Refining a minibinder against a bacterial molybdopterin synthase sulfur carrier subunit

The surface that this binder covers on the bacterial molybdopterin synthase sulfur carrier subunit is made mostly of β-strands. They display aromatic and aliphatic side chains, with loops and charged residues nearby. The binder, a 74-residue miniprotein, lays its first and fourth helices across them. All structures and binding effects described here come from computation, and none has been measured in a laboratory.

Target sequence: MEIRVEFFGIPRQRAGQSAAAISLTAPATLATLLGELGQQFPGLEGECIERGALRPGYLASIDGDRFVSDPSEIIADGNSVLILSAEAGG

Starting binder sequence: SMSAEERAHRAKILMRLLRNLLPKLPPERRRRIERRLERYRRIVEAIEAGDEEARESFEDEDVEELASIVFEAA

Predicted structure:
Amino acid sequence: MEIRVEFFGIPRQRAGQSAAAISLTAPATLATLLGELGQQFPGLEGECIERGALRPGYLASIDGDRFVSDPSEIIADGNSVLILSAEAGG
Amino acid sequence: SMSAEERAHRAKILMRLLRNLLPKLPPERRRRIERRLERYRRIVEAIEAGDEEARESFEDEDVEELASIVFEAA
Repeated sequence: MEIRVEFFGIPRQRAGQSAAAISLTAPATLATLLGELGQQFPGLEGECIERGALRPGYLASIDGDRFVSDPSEIIADGNSVLILSAEAGG
Repeated sequence: SMSAEERAHRAKILMRLLRNLLPKLPPERRRRIERRLERYRRIVEAIEAGDEEARESFEDEDVEELASIVFEAA
């Protein structure tokens, strides 16, 4: 399965790009996605992401429809996940 | 930097999030968010309607400010 991730604010700066396509084995959860993001984008680890979880000051939204915080929330093929920060990057 | 197409996509998705969030906020908080959003509402509505000049005028920084408004409302 493939998940489109869109980075805003500090996540955008730390990832070094505005978006990424992430390949995951289904079924996948928010925690699985965040863990993979930390591996592919080391700049996110420690500031935005810690061991498959978002740190305080960051939010995830699925498809621009809802916010998600439950690490076990299922992420479906073709979903977009927005990673937002309280602070604009910069 | 983002392309005009990517900026437009992001503007639309962020505005959709805001439309879902605003009705759920306390009145005084909603009013504050709506004041911050006032500058962006018209231009994003024009973008949604296919206005190319609106799309081209929308900058990366506008996307980031809109995202920060979403975060404040969440």

At the start, binder Leu14, Val63 and Ala67 gather around target Phe8, while binder Leu17, Leu21 and Ala74 meet target Phe67. Each variant is built on the best design so far, called the incumbent, and compared with it. Mutations always refer to the binder.

The Arg10Gln/Glu64Asp variant should bind the target more tightly than the starting design. In helix 1, Arg10 forms a salt bridge with target Glu6 but also lies near the positive charge of target Arg4. Glutamine gives up that bridge and the contacts with target Ser18, yet still hydrogen-bonds to the backbone of target Phe7 and rests against Phe8. In helix 4, Asp64 keeps the salt bridge to target Arg12 and trades contact with target Phe8 for Ala88. Relief of charge repulsion may contribute, though the two effects cannot be separated. This variant becomes the incumbent.

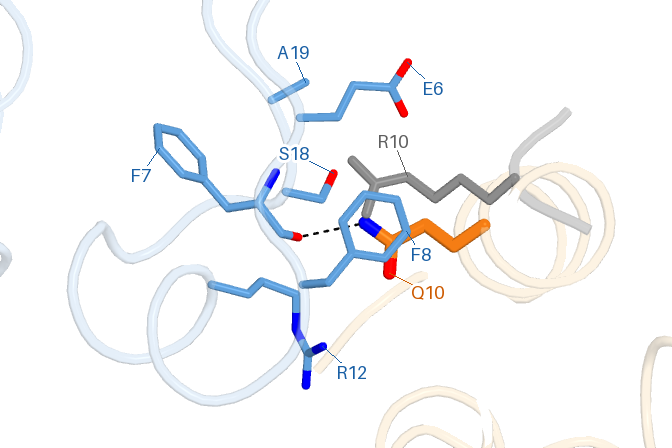
Arg10Gln, with the old side chain in gray, the new one in orange, and target residues including Glu6, Phe7 and Phe8 in blue. Dashes in these pictures mark polar contacts in a single prediction; some don't hold up in repeat predictions, and the text doesn't count them.

With Leu21Ile/Ala67Ile, predicted affinity for the target improves. Position 21, in helix 1, touches target Phe67 with either side chain. In helix 4, Ala67 reaches only target Phe8, whereas isoleucine spans Phe8 and Leu84, plausibly filling a hydrophobic gap. The gain comes even though binder Asp64 loses its salt bridge to target Arg12. Both mutations are carried forward.

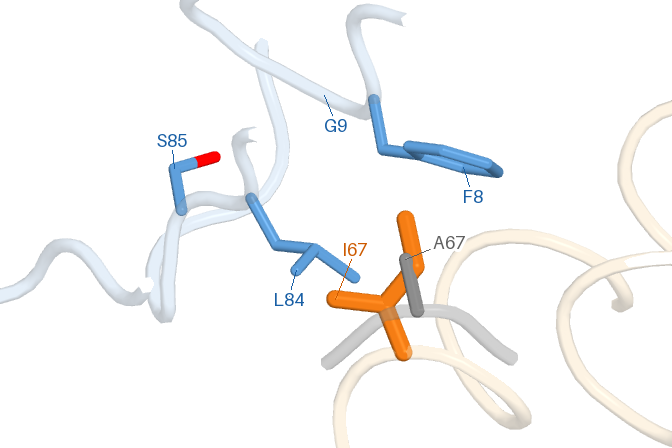
Ala67Ile beside target Phe8, Gly9, Leu84 and Ser85.

Set against the incumbent, Arg16Met/Ala74Gly is predicted to bind more weakly. Position 16, in helix 1, only grazes the target before and after. Ala74, at the binder's tail, sits against target Leu59 and Phe67, while glycine merely brushes Phe67. Losing a methyl group from this hydrophobic patch is a likely cost, and the incumbent stays.

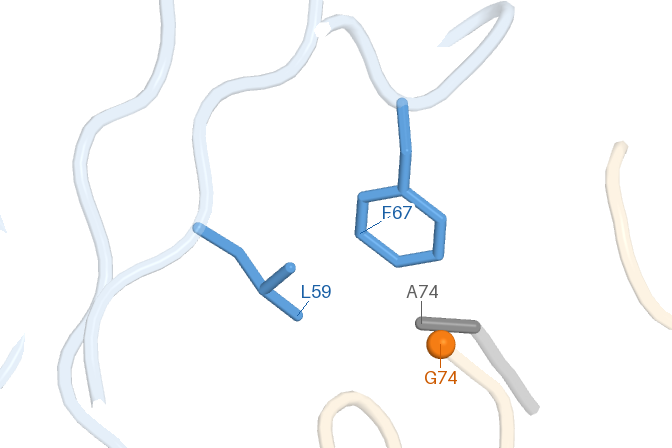
Ala74Gly with target Leu59 and Phe67.

For Glu59Thr/Phe71Met, the modelled interface binds about as well as before. Binder position 59 lies in a loop and makes no lasting target contact in either form. Phe71, in helix 4, covers target Gly57 to Leu59 and Leu84 to Ala86. Methionine lets go of Gly57 and Tyr58 but keeps the rest, so a flexible hydrophobic chain seems an adequate substitute for the ring. Neither mutation is kept.

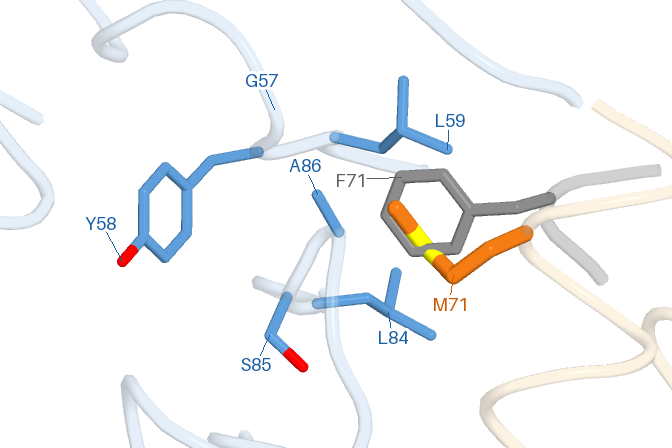
Phe71Met with target Gly57 to Leu59 and Leu84 to Ala86.

Against the target, Gln10Leu/Leu14Tyr makes for a much worse predicted binder. Leu10 still touches target Phe8, but its side chain cannot hydrogen-bond to the Phe7 backbone. One helical turn along, Tyr14 contacts target Leu84 instead of Phe8, and binder His9 loses its hydrogen bond to target Glu6. Lost polar anchoring, added bulk or both could be responsible. The variant is dropped.

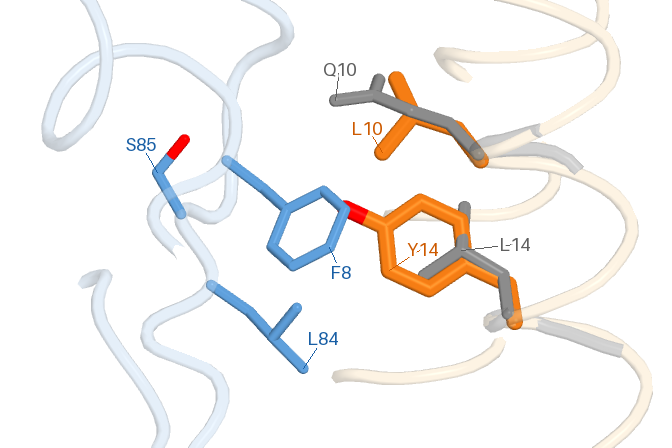
Gln10Leu/Leu14Tyr near target Phe8, Leu84 and Ser85, with the old binder laid onto the new pose.

Met2Leu/Phe71Val has lower computed affinity than the incumbent. Leu2, near the binder's amino terminus, touches target Arg12 as methionine does. Val71 retains only target Ala86 from the broad patch under the ring, and binder Ile67 parts from target Leu84. The thinner packing may matter, but an effect of Leu2 cannot be excluded. The incumbent stands.

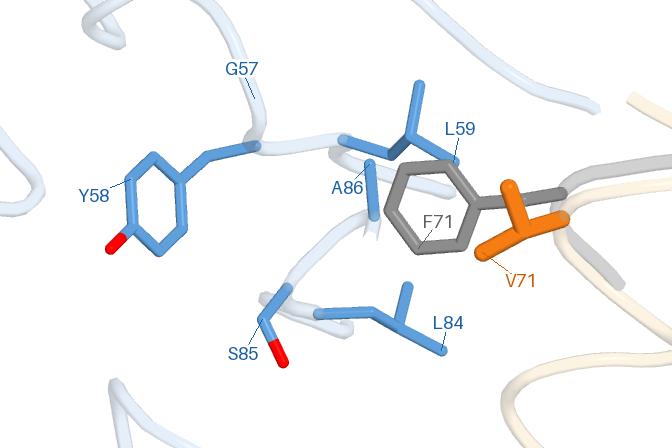
Phe71Val with target residues including Leu59, Leu84 and Ala86.

The Ile13Tyr/Asp64Met variant should bind less tightly than the incumbent. In helix 1, Tyr13 keeps the contacts of isoleucine with target Phe8 and Leu82 and adds a hydrogen bond to the backbone of target Gly64. Binder Met64 touches target Ala88, as aspartate does. Elsewhere, binder Gln10 loses its bond to target Phe7 and binder Ile67 leaves target Phe8, suggesting that the larger side chains disturb their neighbours. Both mutations are discarded.

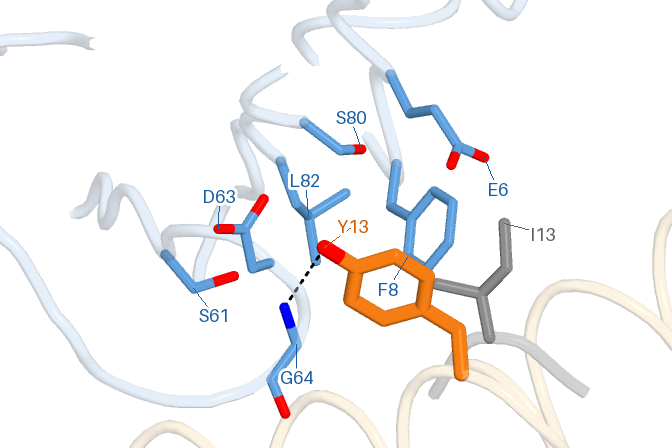
Ile13Tyr among target residues including Phe8, Gly64 and Leu82.

With Leu14Phe/Asp64Tyr, predicted affinity falls sharply. Phe14 extends beyond target Phe8 to Leu82 and Leu84, and Tyr64 touches target Phe8 as well as Ala88. However, binder Gln10 again loses its hydrogen bond, and binder Ile13 comes away from target Phe8. The new rings may crowd a region that is already well filled, so added contacts need not mean a better fit. The incumbent is unchanged.

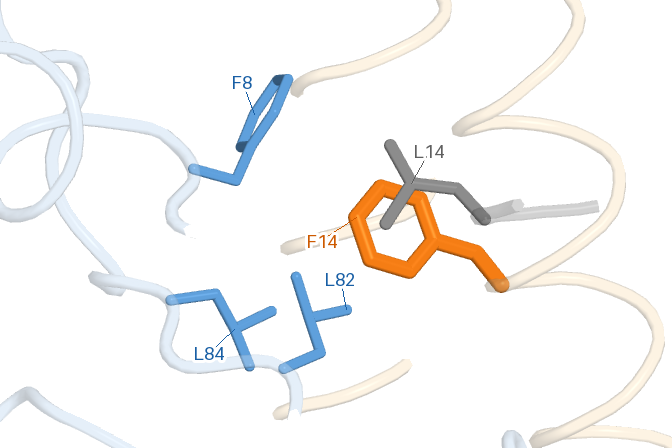
Leu14Phe with target Phe8, Leu82 and Leu84.

Compared with the incumbent, Gln10Arg/Phe71Met is expected to bind far more weakly. Met71 makes the same contacts as in the roughly neutral Glu59Thr/Phe71Met variant, which points to position 10. Arginine preserves the hydrogen bond to target Phe7 and the contact with Phe8, but brings its positive charge close to target Arg12. Repulsion is a reasonable explanation, and the variant is set aside.

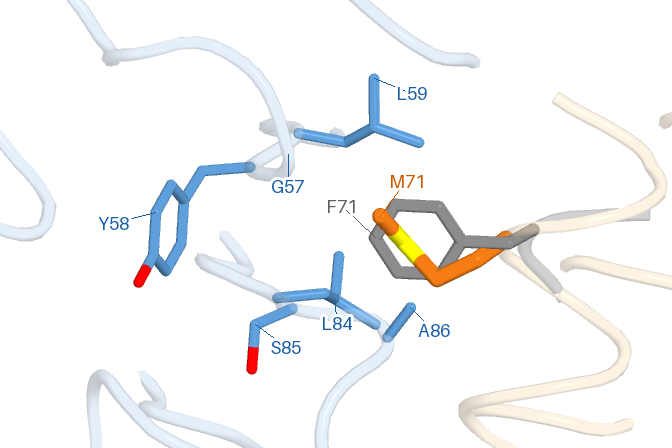
Phe71Met near target residues including Tyr58, Leu59 and Leu84.

For Ala4Pro/Ile67Ala, the modelled interface binds worse. Position 4, early in helix 1, has no stable contact with the target, although proline could alter the start of the helix. Ala67 keeps target Phe8 but no longer reaches Leu84. This agrees with the earlier gain when isoleucine arrived, without isolating its effect. The incumbent keeps Ala4 and Ile67.

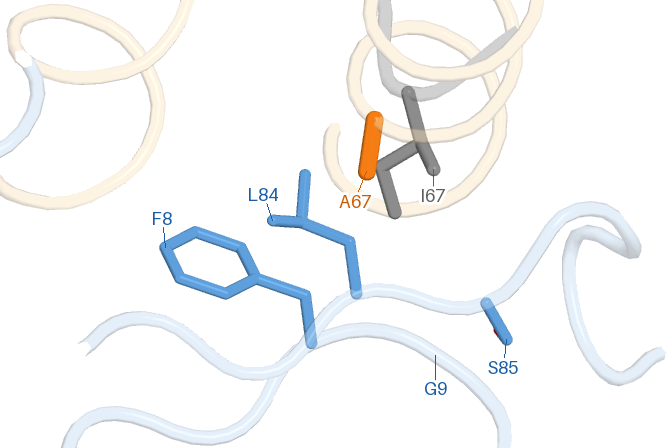
Ile67Ala beside target Phe8, Gly9, Leu84 and Ser85.

Gln10Val/Asp64Met makes for a much poorer binder in the predictions. Valine touches target Phe8 but offers no hydrogen bond to Phe7, and binder Ile13 and Leu14 both lose their hold on target Phe8. Met64 adds target Glu87 to the Ala88 contact. As with leucine, a nonpolar residue at position 10 appears to remove an anchor, though Met64 may share the cost. Neither mutation is retained.

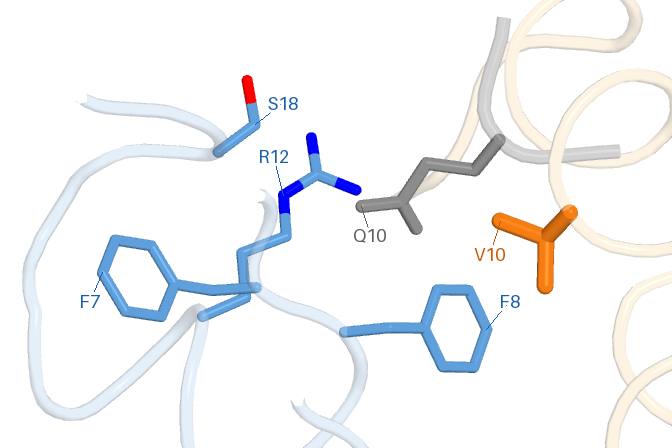
Gln10Val with target Phe7, Phe8, Arg12 and Ser18.

Glu6Val/Ile13Val has higher computed affinity than the incumbent. Binder position 6, in helix 1, only skims target Ser18 in either form, and the smaller Val13 keeps the contacts with target Phe8 and Leu82. Binder Asn20 gains a contact with target Asp65, but these small differences do not clearly explain the result. This variant becomes the incumbent.

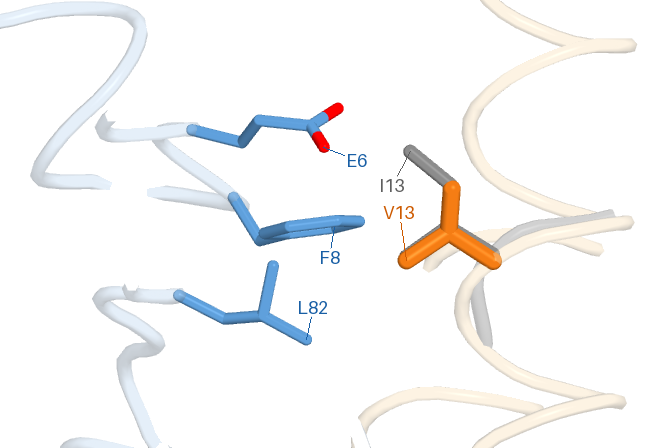
Ile13Val with target Glu6, Phe8 and Leu82.

The Val6Glu/Ile21Leu variant should bind less tightly than the new incumbent. Both mutations restore starting residues. Binder Glu6 hydrogen-bonds to target Ser18, and Leu21 still meets target Phe67, but binder Leu17, Asn20 and Phe71 lose touch with target Ser61, Asp65 and Gly57, respectively. Val6, Ile21 or both may help seat the helices, and both stay.

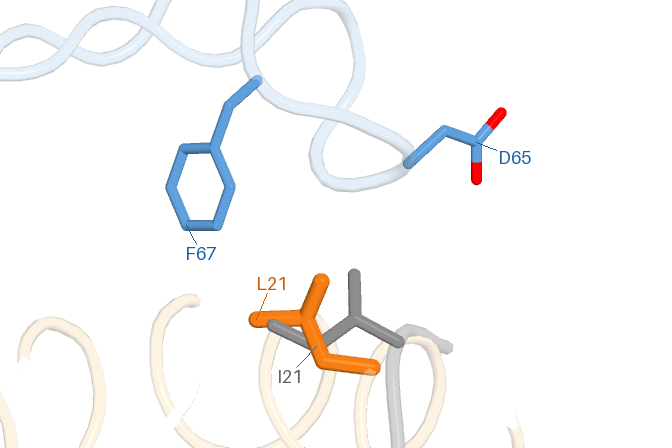
Ile21Leu beside target Asp65 and Phe67.

With Val13Ile/Phe71Ala, predicted affinity is roughly maintained. Ile13 touches target Phe8 and Leu82 as valine does, while Ala71 gives up all of the ring's contacts except target Ala86. New polar links from binder Arg16 and Asn20 to target Asp65 may compensate. The ring is evidently dispensable in this setting, which cautions against blaming the Met2Leu/Phe71Val result on lost packing alone. The incumbent remains.

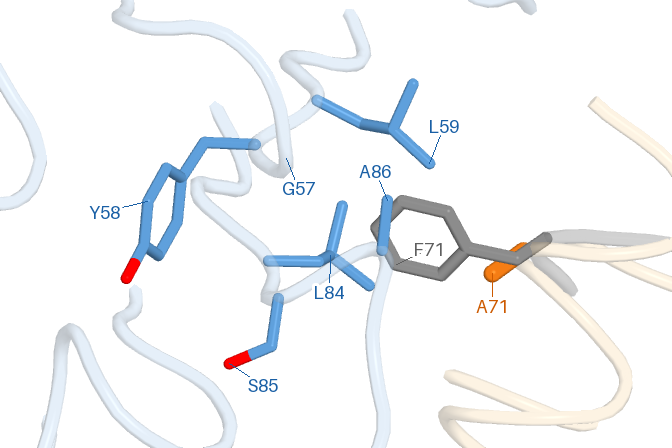
Phe71Ala with target Gly57 to Leu59 and Leu84 to Ala86.

Next to the incumbent, Asp64Thr/Phe71Leu is predicted to be the weaker binder. Thr64 loses target Ala88 and finds no steady partner. Leu71 holds target Leu59, Ser85 and Ala86 but releases Gly57, Tyr58 and Leu84. Since alanine is tolerated at position 71 in the previous variant, the change at 64 or the particular shape of leucine may matter more than size. The variant is not adopted.

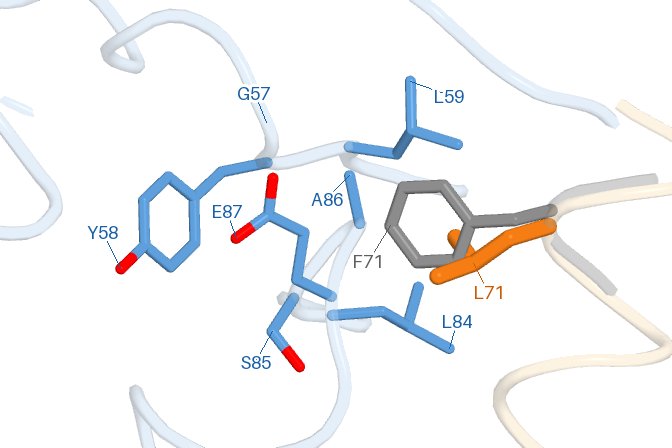
Phe71Leu with target residues including Leu59, Ser85 and Ala86.

For Gln10Trp/Ile21Val, the interface is computed to bind worse. Tryptophan spreads over target Phe7, Phe8, Leu82 and Leu84 but lacks the hydrogen bond to the Phe7 backbone, and binder Val13 and Leu14 lose contact with target Phe8. Val21 still touches target Phe67. The large ring probably displaces useful interactions, though shortening residue 21 may also count. The incumbent holds.

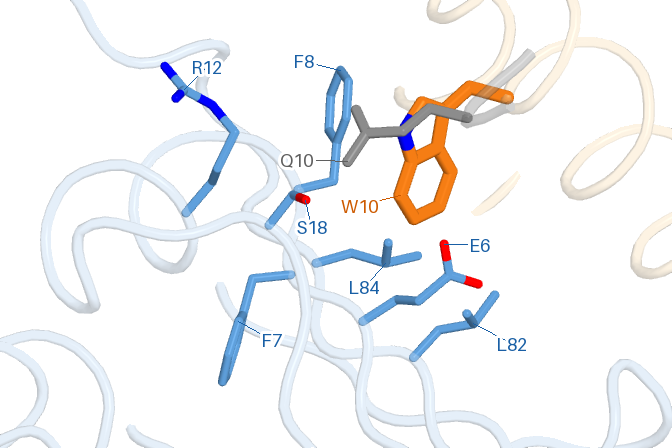
Gln10Trp among target residues including Phe7, Phe8, Leu82 and Leu84.

The best design overall is Glu6Val/Arg10Gln/Ile13Val/Leu21Ile/Glu64Asp/Ala67Ile. It is predicted to bind far better than the starting design, and its interface is modelled with confidence.

Final binder sequence: SMSAEVRAHQAKVLMRLLRNILPKLPPERRRRIERRLERYRRIVEAIEAGDEEARESFEDEDVDELISIVFEAA

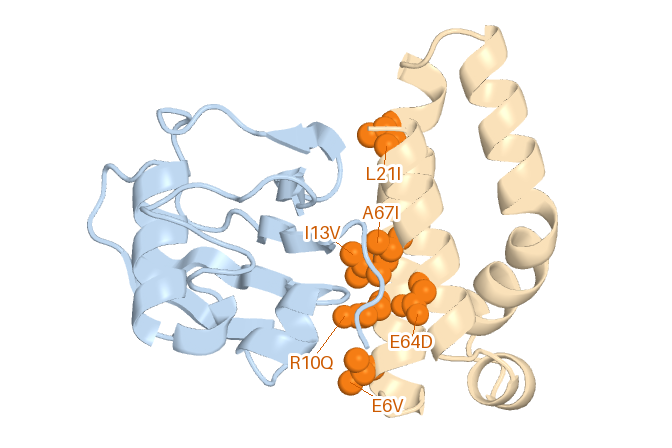
The whole final complex, with the target in pale blue, the binder in pale orange and the side chains that differ from the start as orange spheres.

The predictions favor a binder that surrounds target Phe8 with moderately sized aliphatic side chains: Val13, Leu14 and Ile67, the last also reaching target Leu84. Binder Leu17, Ile21, Val70 and Ala74 form a second hydrophobic group around target Phe67. At binder position 10 they favor neutral, polar glutamine, which hydrogen-bonds to the target's Phe7 backbone without adding charge near target Arg4 or Arg12. Binder His9, Asn20 and Lys24 supply further hydrogen bonds, though no variant tests them directly. Binder Val6 and Asp64 belong to the favored combination for reasons the contacts leave unclear, and Phe71 covers a wide patch but can give way to methionine or alanine in some settings.

Because the mutations come in pairs, the cautions are inferences. The predictions weigh against a positive or nonpolar residue at binder position 10, aromatic rings at 13 and 14, methionine, tyrosine or threonine at 64, and trimming the side chains at 67 and 74.